# Side-chain swaps in a nanobody designed against an OsmC family protein

The target was a bacterial OsmC family protein, possibly represented here by a single domain. The site comprised a largely hydrophobic helical face, the loop following it, and a stretch near the C-terminus. The binder was a 125-residue nanobody. All structures and binding outcomes below were computed, and none was measured.

Target sequence: MHQIVVKYEGDLRTRARHLQSGNEIVTDAPIDNHGKGEAFSPTDLASAALASCILTIMGIVGERGGMELKGTRAEVTKDMSPNPRRISSIHVKIYFKIKSR

Starting nanobody: QVQLVESGGGLVQAGGSLRLSCAASGRLSSVLLIGWFRQAPGKEREFVAAIVWSDDDTYYADSVKGRFTISRDNAKNTVYLQMNSLKPEDTAVYYCAALELTISSGLRIRIPFYWGQGTQVTVSS

A model of the two together, with the target as the first chain:
């Protein structure tokens, strides 16, 4: 069972801890939303998580299909809408590297 | 949701050439790539070549690089595999396959392969 604890540390920053592993992620609001832009914003993190899920599943599917995909990467762009401030879309461009296994 | 029909297989002498075709139909908007795979008797299916649907980038297994060329005709939604300088070890059933990406509500990510029926290529010595 995984559990994540997220704490607001003030100054529009948060710290999330993955309890099983002890790994942490820090977020900071983006400059265009009163932050300092010194870490992933929460919406950047959400966008990166989508890309990570896609690449992970591709790795699994590729191995089953006889493809090695090491080196495949994604470029991620999020679009924000106002009123309320929200992610309106996430664009994921995949740059494949494919070899036989 | 994606249907693939291969054609163009047959018997050819070593050193010869064949062109395989893969006609793709159905919902193609979510296809990431279409590729060719082959399976020789008693062996696992192996990757041969792929073309990336968004930008036409191509990839080849080392064993076929320089001899095989993958291409597509966008007007016909057809992918081709031009096989030159064929060798007896190229003998296999060749499959066309499409890799699709779909994302549905609740962040349900699906990346299925769709496979054609296969076409036999036999290279005699």
């Amino acid at each position: 069972m995984h559990q994540i604890v997220v704490k607001y540390e003030g100054d529009l920053r948060t710290r999330a801890r993955h309890l099983q592993s002890g790994n942490e992620i820090v977020t900071d609001a983006p400059i265009d939303n009163h932050g300092k832009g010194e870490a992933f914003s929460p919406t950047d993190l959400a966008s990166a998580a989508l890309a990570s899920c896609i690449l992970t599943i591709m790795g699994i599917v590729g191995e089953r299909g006889g493809m090695e995909l090491k080196g495949t990467r994604a470029e991620v762009t999020k679009d924000m809408s106002p009123n309320p401030r929200r992610i309106s879309s996430i664009h994921v461009k995949i740059y494949f590297k494919i070899k036989s296994r | 949701q994606v249907q693939l029909v291969e054609s163009g297989g047959g018997l050819v002498q070593a050193g010869g050439s064949l062109r395989l075709s893969c006609a793709a139909s159905g919902r193609l908007s979510s296809v990431l790539l279409i590729g060719w795979f082959r399976q020789a008797p008693g062996k696992e299916r192996e990757f041969v070549a792929a073309i990336v649907w968004s930008d036409d980038d191509t990839y080849y297994a080392d064993s076929v690089k320089g001899r095989f060329t993958i291409s597509r005709d966008n007007a016909k939604n057809t992918v081709y595999l031009q096989m030159n300088s064929l060798k007896p070890e190229d003998t296999a059933v060749y499959y066309c396959a499409a890799l699709e990406l779909t994302i549905s509500s609740g962040l349900r990510i699906r990346i299925p392969f769709y496979w054609g029926q296969g076409t036999q290529v036999t290279v005699s010595s």

Numbering runs sequentially along each chain, without an antibody scheme. Initially, the nanobody's CDR3 lay along the target helix from Leu50 to Val61, CDR1 and CDR2 gathered around target Phe96, and framework Phe37 and Phe47 met target Met67. Each variant was made from, and compared with, the best design so far, termed the incumbent.

## Leu32Trp/Ile111Trp/Phe113Leu

The predicted consequence of Leu32Trp/Ile111Trp/Phe113Leu was a large loss of binding. CDR1 Leu32 had rested on target Phe96, while CDR3 Ile111 and Phe113 had covered target Ile57, Met58, Val61 and Met67. No reliable complex emerged, possibly because the tryptophans were too bulky for these positions.

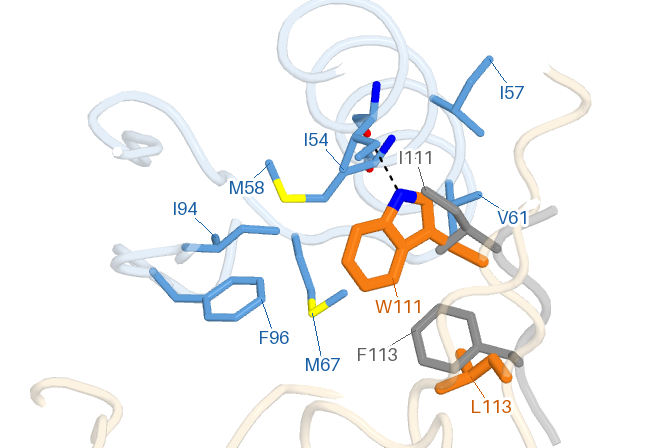
Ile111Trp and Phe113Leu near target Ile57, Val61 and Met67, with old side chains gray, new ones orange and target residues blue. Dashes in these pictures mark polar contacts in a single prediction; the discussion ignores those that don't recur across predictions.

## Leu33Gln/Leu99Thr/Phe113Leu

Leu33Gln/Leu99Thr/Phe113Leu was flagged as sharply down in predicted affinity. CDR1 Leu33 had contacted target Phe96, and CDR3 Leu99 had grazed target Val61. Polar replacements plausibly suited these oily surroundings poorly, although the pose was too uncertain to separate their effects from that of Leu113.

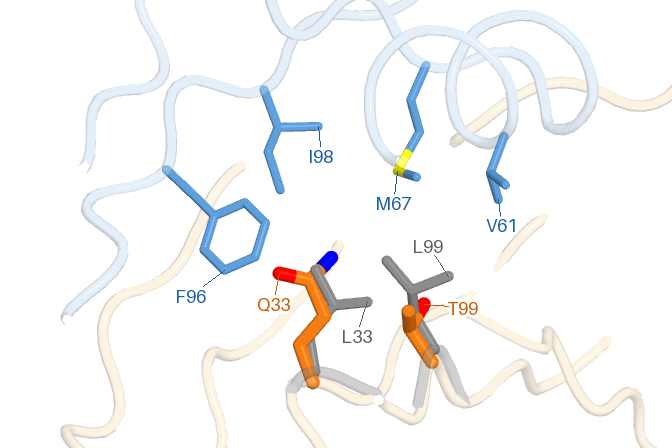
Leu33Gln and Leu99Thr, overlaid on the earlier pose, near target Val61, Met67 and Phe96.

## Ile103Val/Phe113Met

For Ile103Val/Phe113Met, the result was improved predicted binding, making it the incumbent. In CDR3, Val103 only brushed target Leu50 and Ile54, whereas Ile103 had packed against Leu50. Met113 kept the contacts with target Val61 and Met67. Nanobody Arg45 gained a hydrogen bond to the backbone of target Arg64, and nanobody Trp115 met target Gly65. Flexible methionine may have allowed closer seating, but neither swap was tested alone.

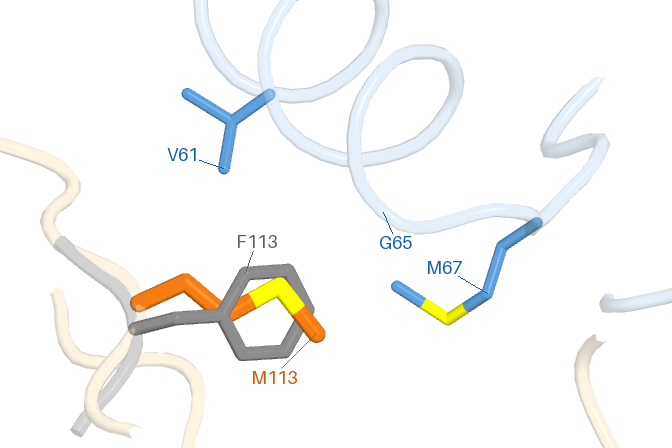
Phe113Met beside target Val61, Gly65 and Met67.

## Ala50Leu/Ile111Gln

With Ala50Leu/Ile111Gln, modelled affinity worsened greatly. CDR2 Ala50 had just reached target Ile98, and Ile111 had spanned target Ile54, Ile57, Met58 and Val61. The variant found no dependable pose. Burying an amide against that helix may have been costly, as may enlarging position 50.

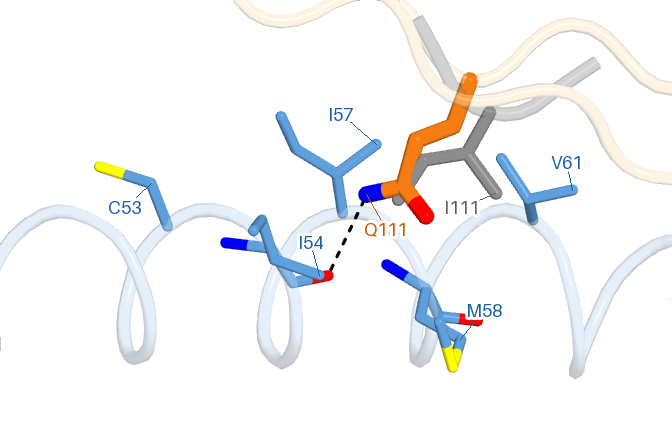
Ile111Gln near target Ile54, Ile57, Met58 and Val61.

## Ser30Asn/Ile111Ala/Pro112Ser

Ser30Asn/Ile111Ala/Pro112Ser brought a predicted gain and became the incumbent. Ala111 retained only target Ile57 and Val61, Ser112 newly grazed Val61, and CDR1 position 30 still lacked steady contact. Nanobody Val103 settled against target Ile54, while the Arg45 hydrogen bond disappeared. The contacts did not explain the gain, though a smaller side chain and removal of the proline may have let CDR3 adjust.

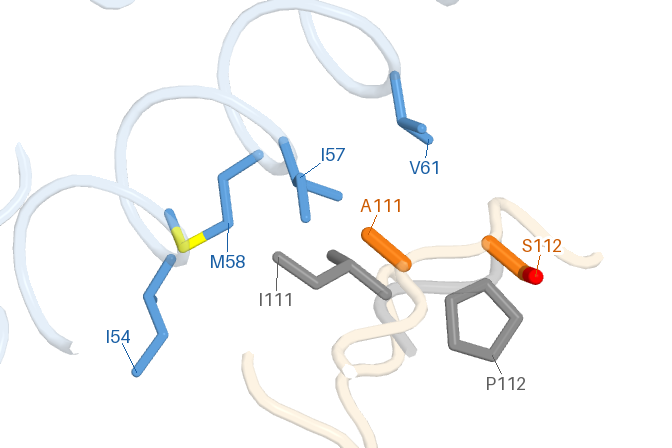
Ile111Ala and Pro112Ser near target Ile54, Ile57, Met58 and Val61.

## Leu33Val/Leu107Gly/Ile109Val

Predicted affinity went up with Leu33Val/Leu107Gly/Ile109Val, which replaced the incumbent. Val33 kept target Phe96 and exchanged Met67 for Ile98. In CDR3, Gly107 and Val109 both gave up target Leu50, but Val109 still held Cys53, Ile54 and Ile57. Contact with Leu50 thus appeared dispensable, and compact hydrophobic side chains sufficient.

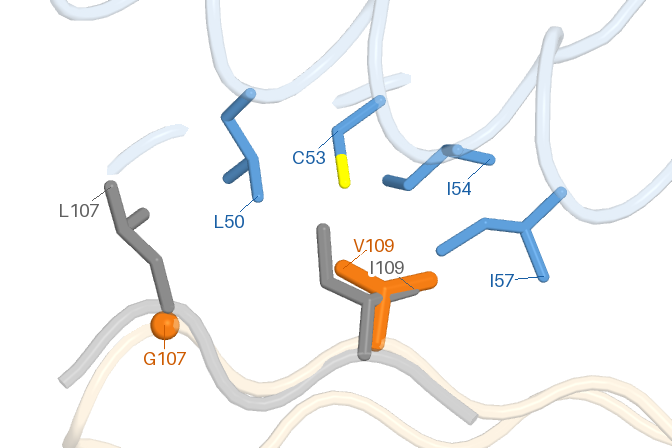
Ile109Val and Leu107Gly near target Leu50, Cys53, Ile54 and Ile57.

## Trp53Leu/Ser105Pro

Trp53Leu/Ser105Pro left predicted binding essentially unaffected. Neither CDR2 position 53 nor CDR3 position 105 touched the target consistently before or afterwards, which probably explained the tolerance. The incumbent was retained.

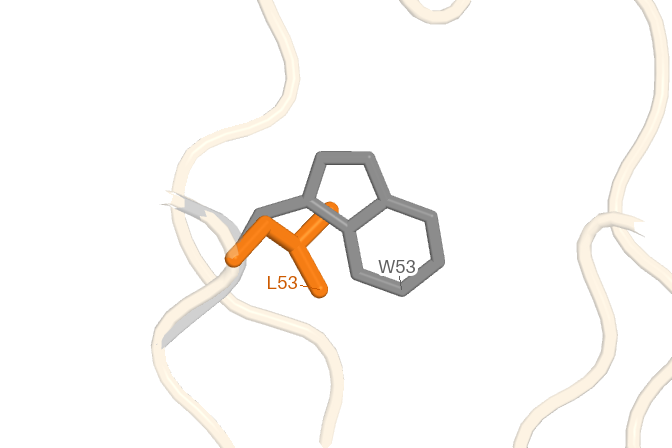
Trp53Leu, with no target residue close enough to be drawn.

## Tyr59Phe/Leu99Ile/Val109Pro

Under Tyr59Phe/Leu99Ile/Val109Pro, computed affinity deteriorated severely, and no credible complex formed. CDR2 Tyr59 had hydrogen-bonded to the backbone of target Phe96, using a hydroxyl that phenylalanine lacks. Proline may also have distorted CDR3 where Val109 had met the helix, and Ile99 altered a residue at the interface margin.

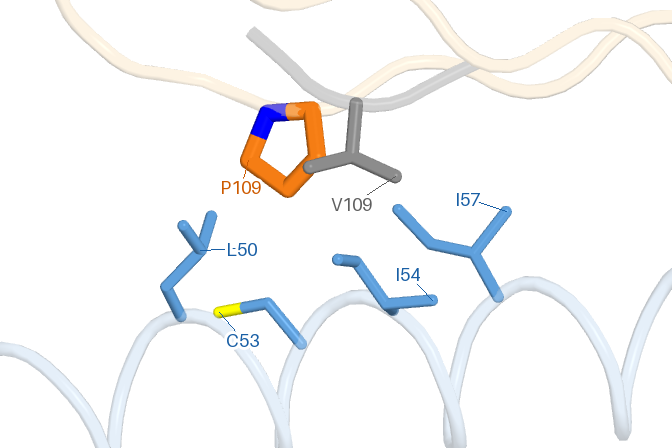
Val109Pro near target Leu50, Cys53, Ile54 and Ile57.

## Leu101Met/Ala111Leu

Leu101Met/Ala111Leu produced a large loss in modelled binding. CDR3 Leu101 had lain against target Ile54, and Ala111 against Ile57 and Val61. Both swaps preserved hydrophobicity, yet the pose became unreliable, suggesting that shape mattered too.

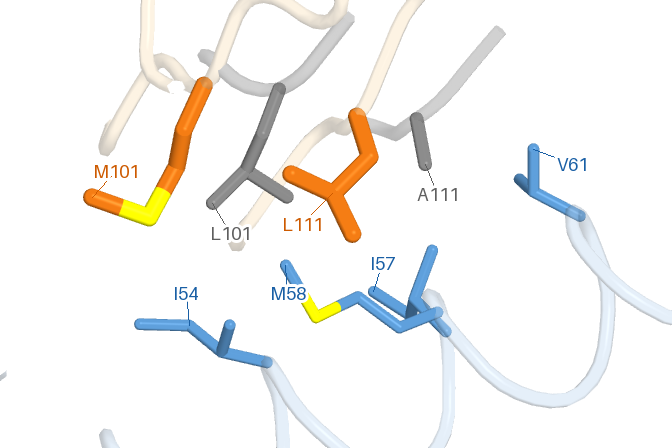
Ala111Leu and Leu101Met near target Ile54, Ile57 and Val61.

## Val33Asn/Glu100Asp/Ser112Arg

Expected affinity fell steeply with Val33Asn/Glu100Asp/Ser112Arg, leaving no trustworthy pose. Val33 had packed against target Phe96 and Ile98, whose side chains offer asparagine no hydrogen-bonding partner. CDR3 Glu100 had made no steady contact, while Arg112 introduced bulk and charge where serine had skimmed target Val61.

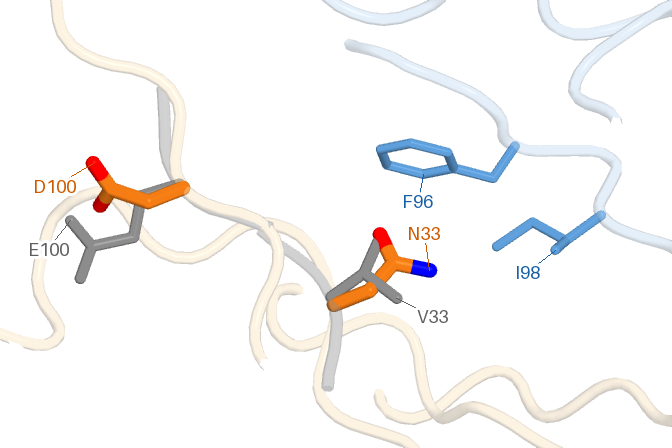
Val33Asn and Glu100Asp, overlaid on the earlier pose, with target Phe96 and Ile98.

## Tyr59Arg/Val109Gly/Ala111Leu

The outcome for Tyr59Arg/Val109Gly/Ala111Leu was much poorer predicted binding. The swaps removed the tyrosine ring from target Lys97 and Ile98, stripped the side chain covering target Cys53, Ile54 and Ile57, and enlarged position 111. Any of these could have accounted for the poorly defined complex.

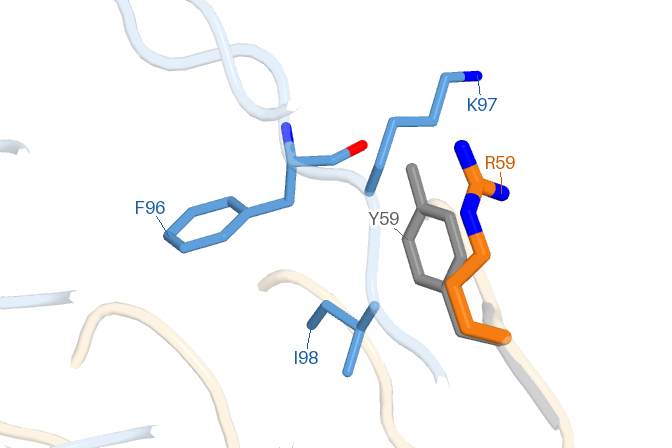
Tyr59Arg, overlaid on the earlier pose, near target Phe96, Lys97 and Ile98.

## Leu99Ile/Val103Met/Ser112Pro

Modelled affinity worsened markedly with Leu99Ile/Val103Met/Ser112Pro, and the binder could not be placed with confidence. Leu99 had lightly touched target Val61, Met67 and Phe96, and Val103 had packed against Ile54. Pro112 had been accommodated in earlier incumbents, so altered branching at 99 or extra length at 103 may have contributed.

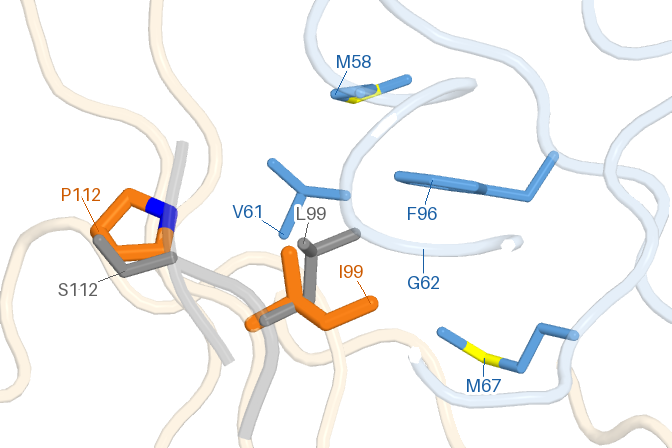
Leu99Ile and Ser112Pro, overlaid on the earlier pose, near target Val61, Met67 and Phe96.

## Tyr59Ile/Ala111Ile/Ser112Leu

Tyr59Ile/Ala111Ile/Ser112Leu gave a large predicted loss. Ile59 kept target Ile98 but lost Lys97 and the hydrogen bond to Phe96. Ile111 regained target Ile54 and Met58, while Leu112 made no steady contact. Elsewhere, nanobody Asp55 formed a salt bridge with target Lys93 and Phe47 a backbone hydrogen bond with target Ser100, but the framework lost packing on target Gly66 and Met67. The added contacts apparently could not compensate.

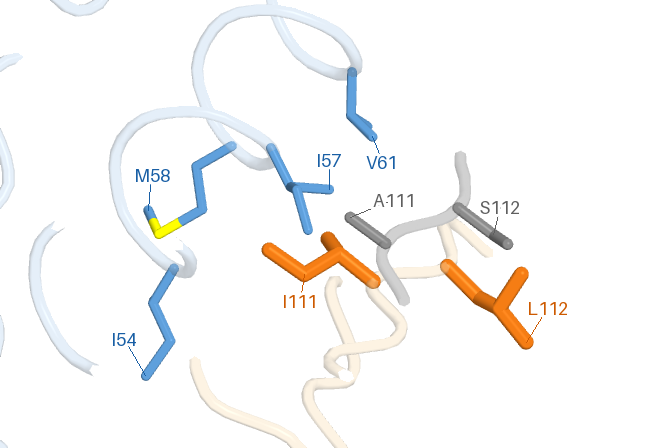
Ala111Ile and Ser112Leu near target Ile54, Ile57, Met58 and Val61.

## Leu32Arg/Val52Arg

Predicted affinity was far down for Leu32Arg/Val52Arg. Leu32 and CDR2 Val52 had both pressed against target Phe96. Two long, charged side chains probably disrupted this hydrophobic enclosure, and no convincing pose remained.

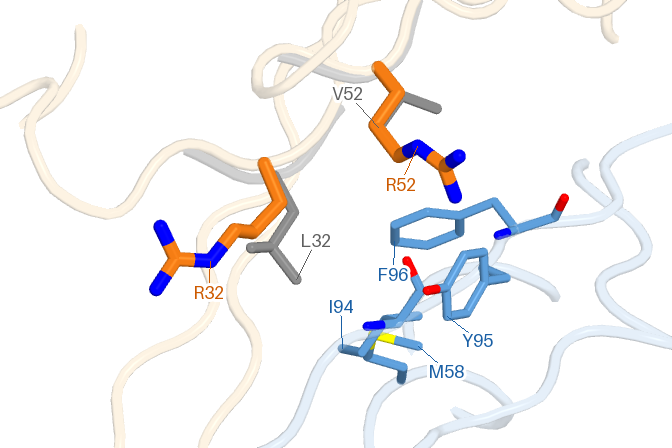
Val52Arg and Leu32Arg, overlaid on the earlier pose, near target Ile94, Tyr95 and Phe96.

## Leu28Thr/Val33Pro/Ser112Arg

Leu28Thr/Val33Pro/Ser112Arg resulted in considerably poorer computed binding. Pro33 kept target Phe96 but lost Ile98, and nanobody Phe47 lost target Met67, although the Asp55 salt bridge to target Lys93 appeared. Arg112 still only grazed target Val61, and CDR1 position 28 remained without steady contact. These modest changes only partly explained so large a decline.

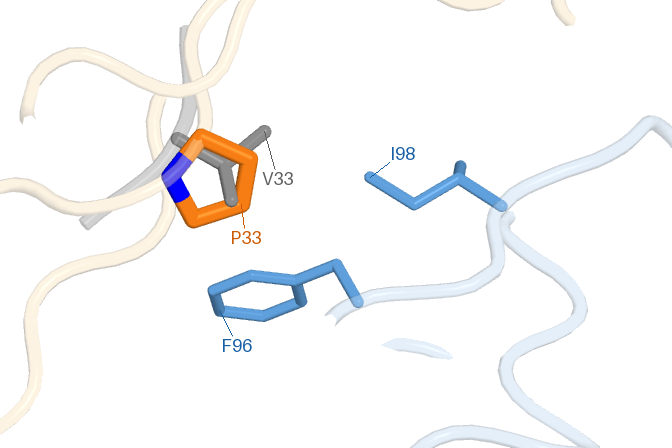
Val33Pro beside target Phe96 and Ile98.

## Leu99Thr/Arg110Met/Ala111Leu

With Leu99Thr/Arg110Met/Ala111Leu, expected affinity worsened substantially and the pose was indeterminate. Leu99 and CDR3 Arg110 had been peripheral, the latter just reaching target Ile57. Like the other variants carrying Leu111, this one may have crowded the helix, although that swap was never isolated.

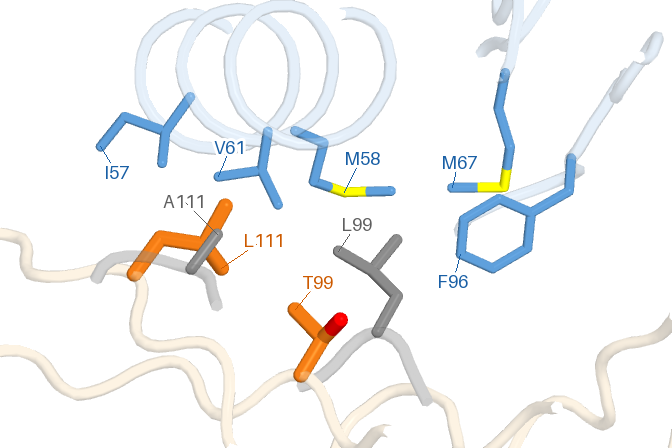
Ala111Leu and Leu99Thr near target Ile57, Val61, Met67 and Phe96.

## Val33Lys/Leu99Ser/Ser112Arg

The predicted effect of Val33Lys/Leu99Ser/Ser112Arg was a heavy loss, without a reliable complex. Lysine replaced the valine against target Phe96 and Ile98, while positions 99 and 112, both bordering target Val61, became more polar. Charge and polarity presumably matched this nonpolar surface badly.

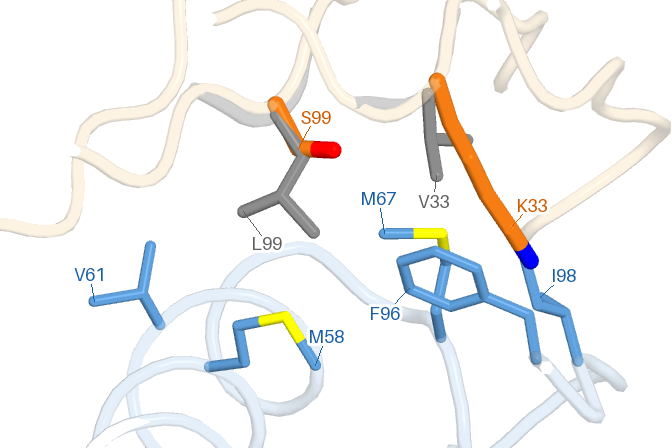
Val33Lys and Leu99Ser, overlaid on the earlier pose, near target Val61, Phe96 and Ile98.

## The resulting design and the target's preferences

The best design carried Ser30Asn/Leu33Val/Ile103Val/Leu107Gly/Ile109Val/Ile111Ala/Pro112Ser/Phe113Met. It was predicted to bind far better than the starting nanobody, with moderate confidence in the interface.

Final nanobody: QVQLVESGGGLVQAGGSLRLSCAASGRLSNVLVIGWFRQAPGKEREFVAAIVWSDDDTYYADSVKGRFTISRDNAKNTVYLQMNSLKPEDTAVYYCAALELTVSSGGRVRASMYWGQGTQVTVSS

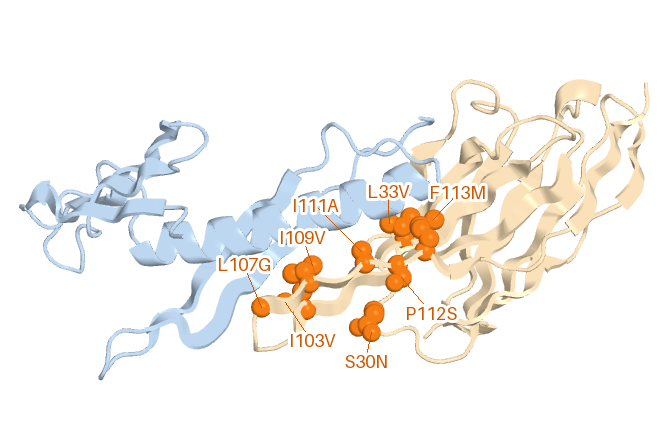
The final complex, with the target pale blue, the binder pale orange and side chains differing from the start as orange spheres.

The predictions favored compact hydrophobic coverage of two target patches. Along the helix, nanobody Leu101, Val103, Val109 and Ala111 covered target Cys53, Ile54, Ile57 and Val61, with flexible Met113 bridging Val61 and Met67. Around target Phe96 and Ile98, the preferred arrangement was aliphatic Leu32, Val33 and Val52, together with Tyr59 for its ring and its hydrogen bond to the target backbone. Framework Phe37 and Phe47 supplied aromatic packing on the adjoining loops.

Because swaps were always combined, individual preferences remained inferences. The predictions argued against polar or charged residues at nanobody positions 32, 33 and 52, proline at 33 or 109, glycine at 109, renewed bulk at 111, and replacement of Tyr59 or Leu99. Overall, they favored a close fit of modest nonpolar side chains over larger ones that reached more of the target.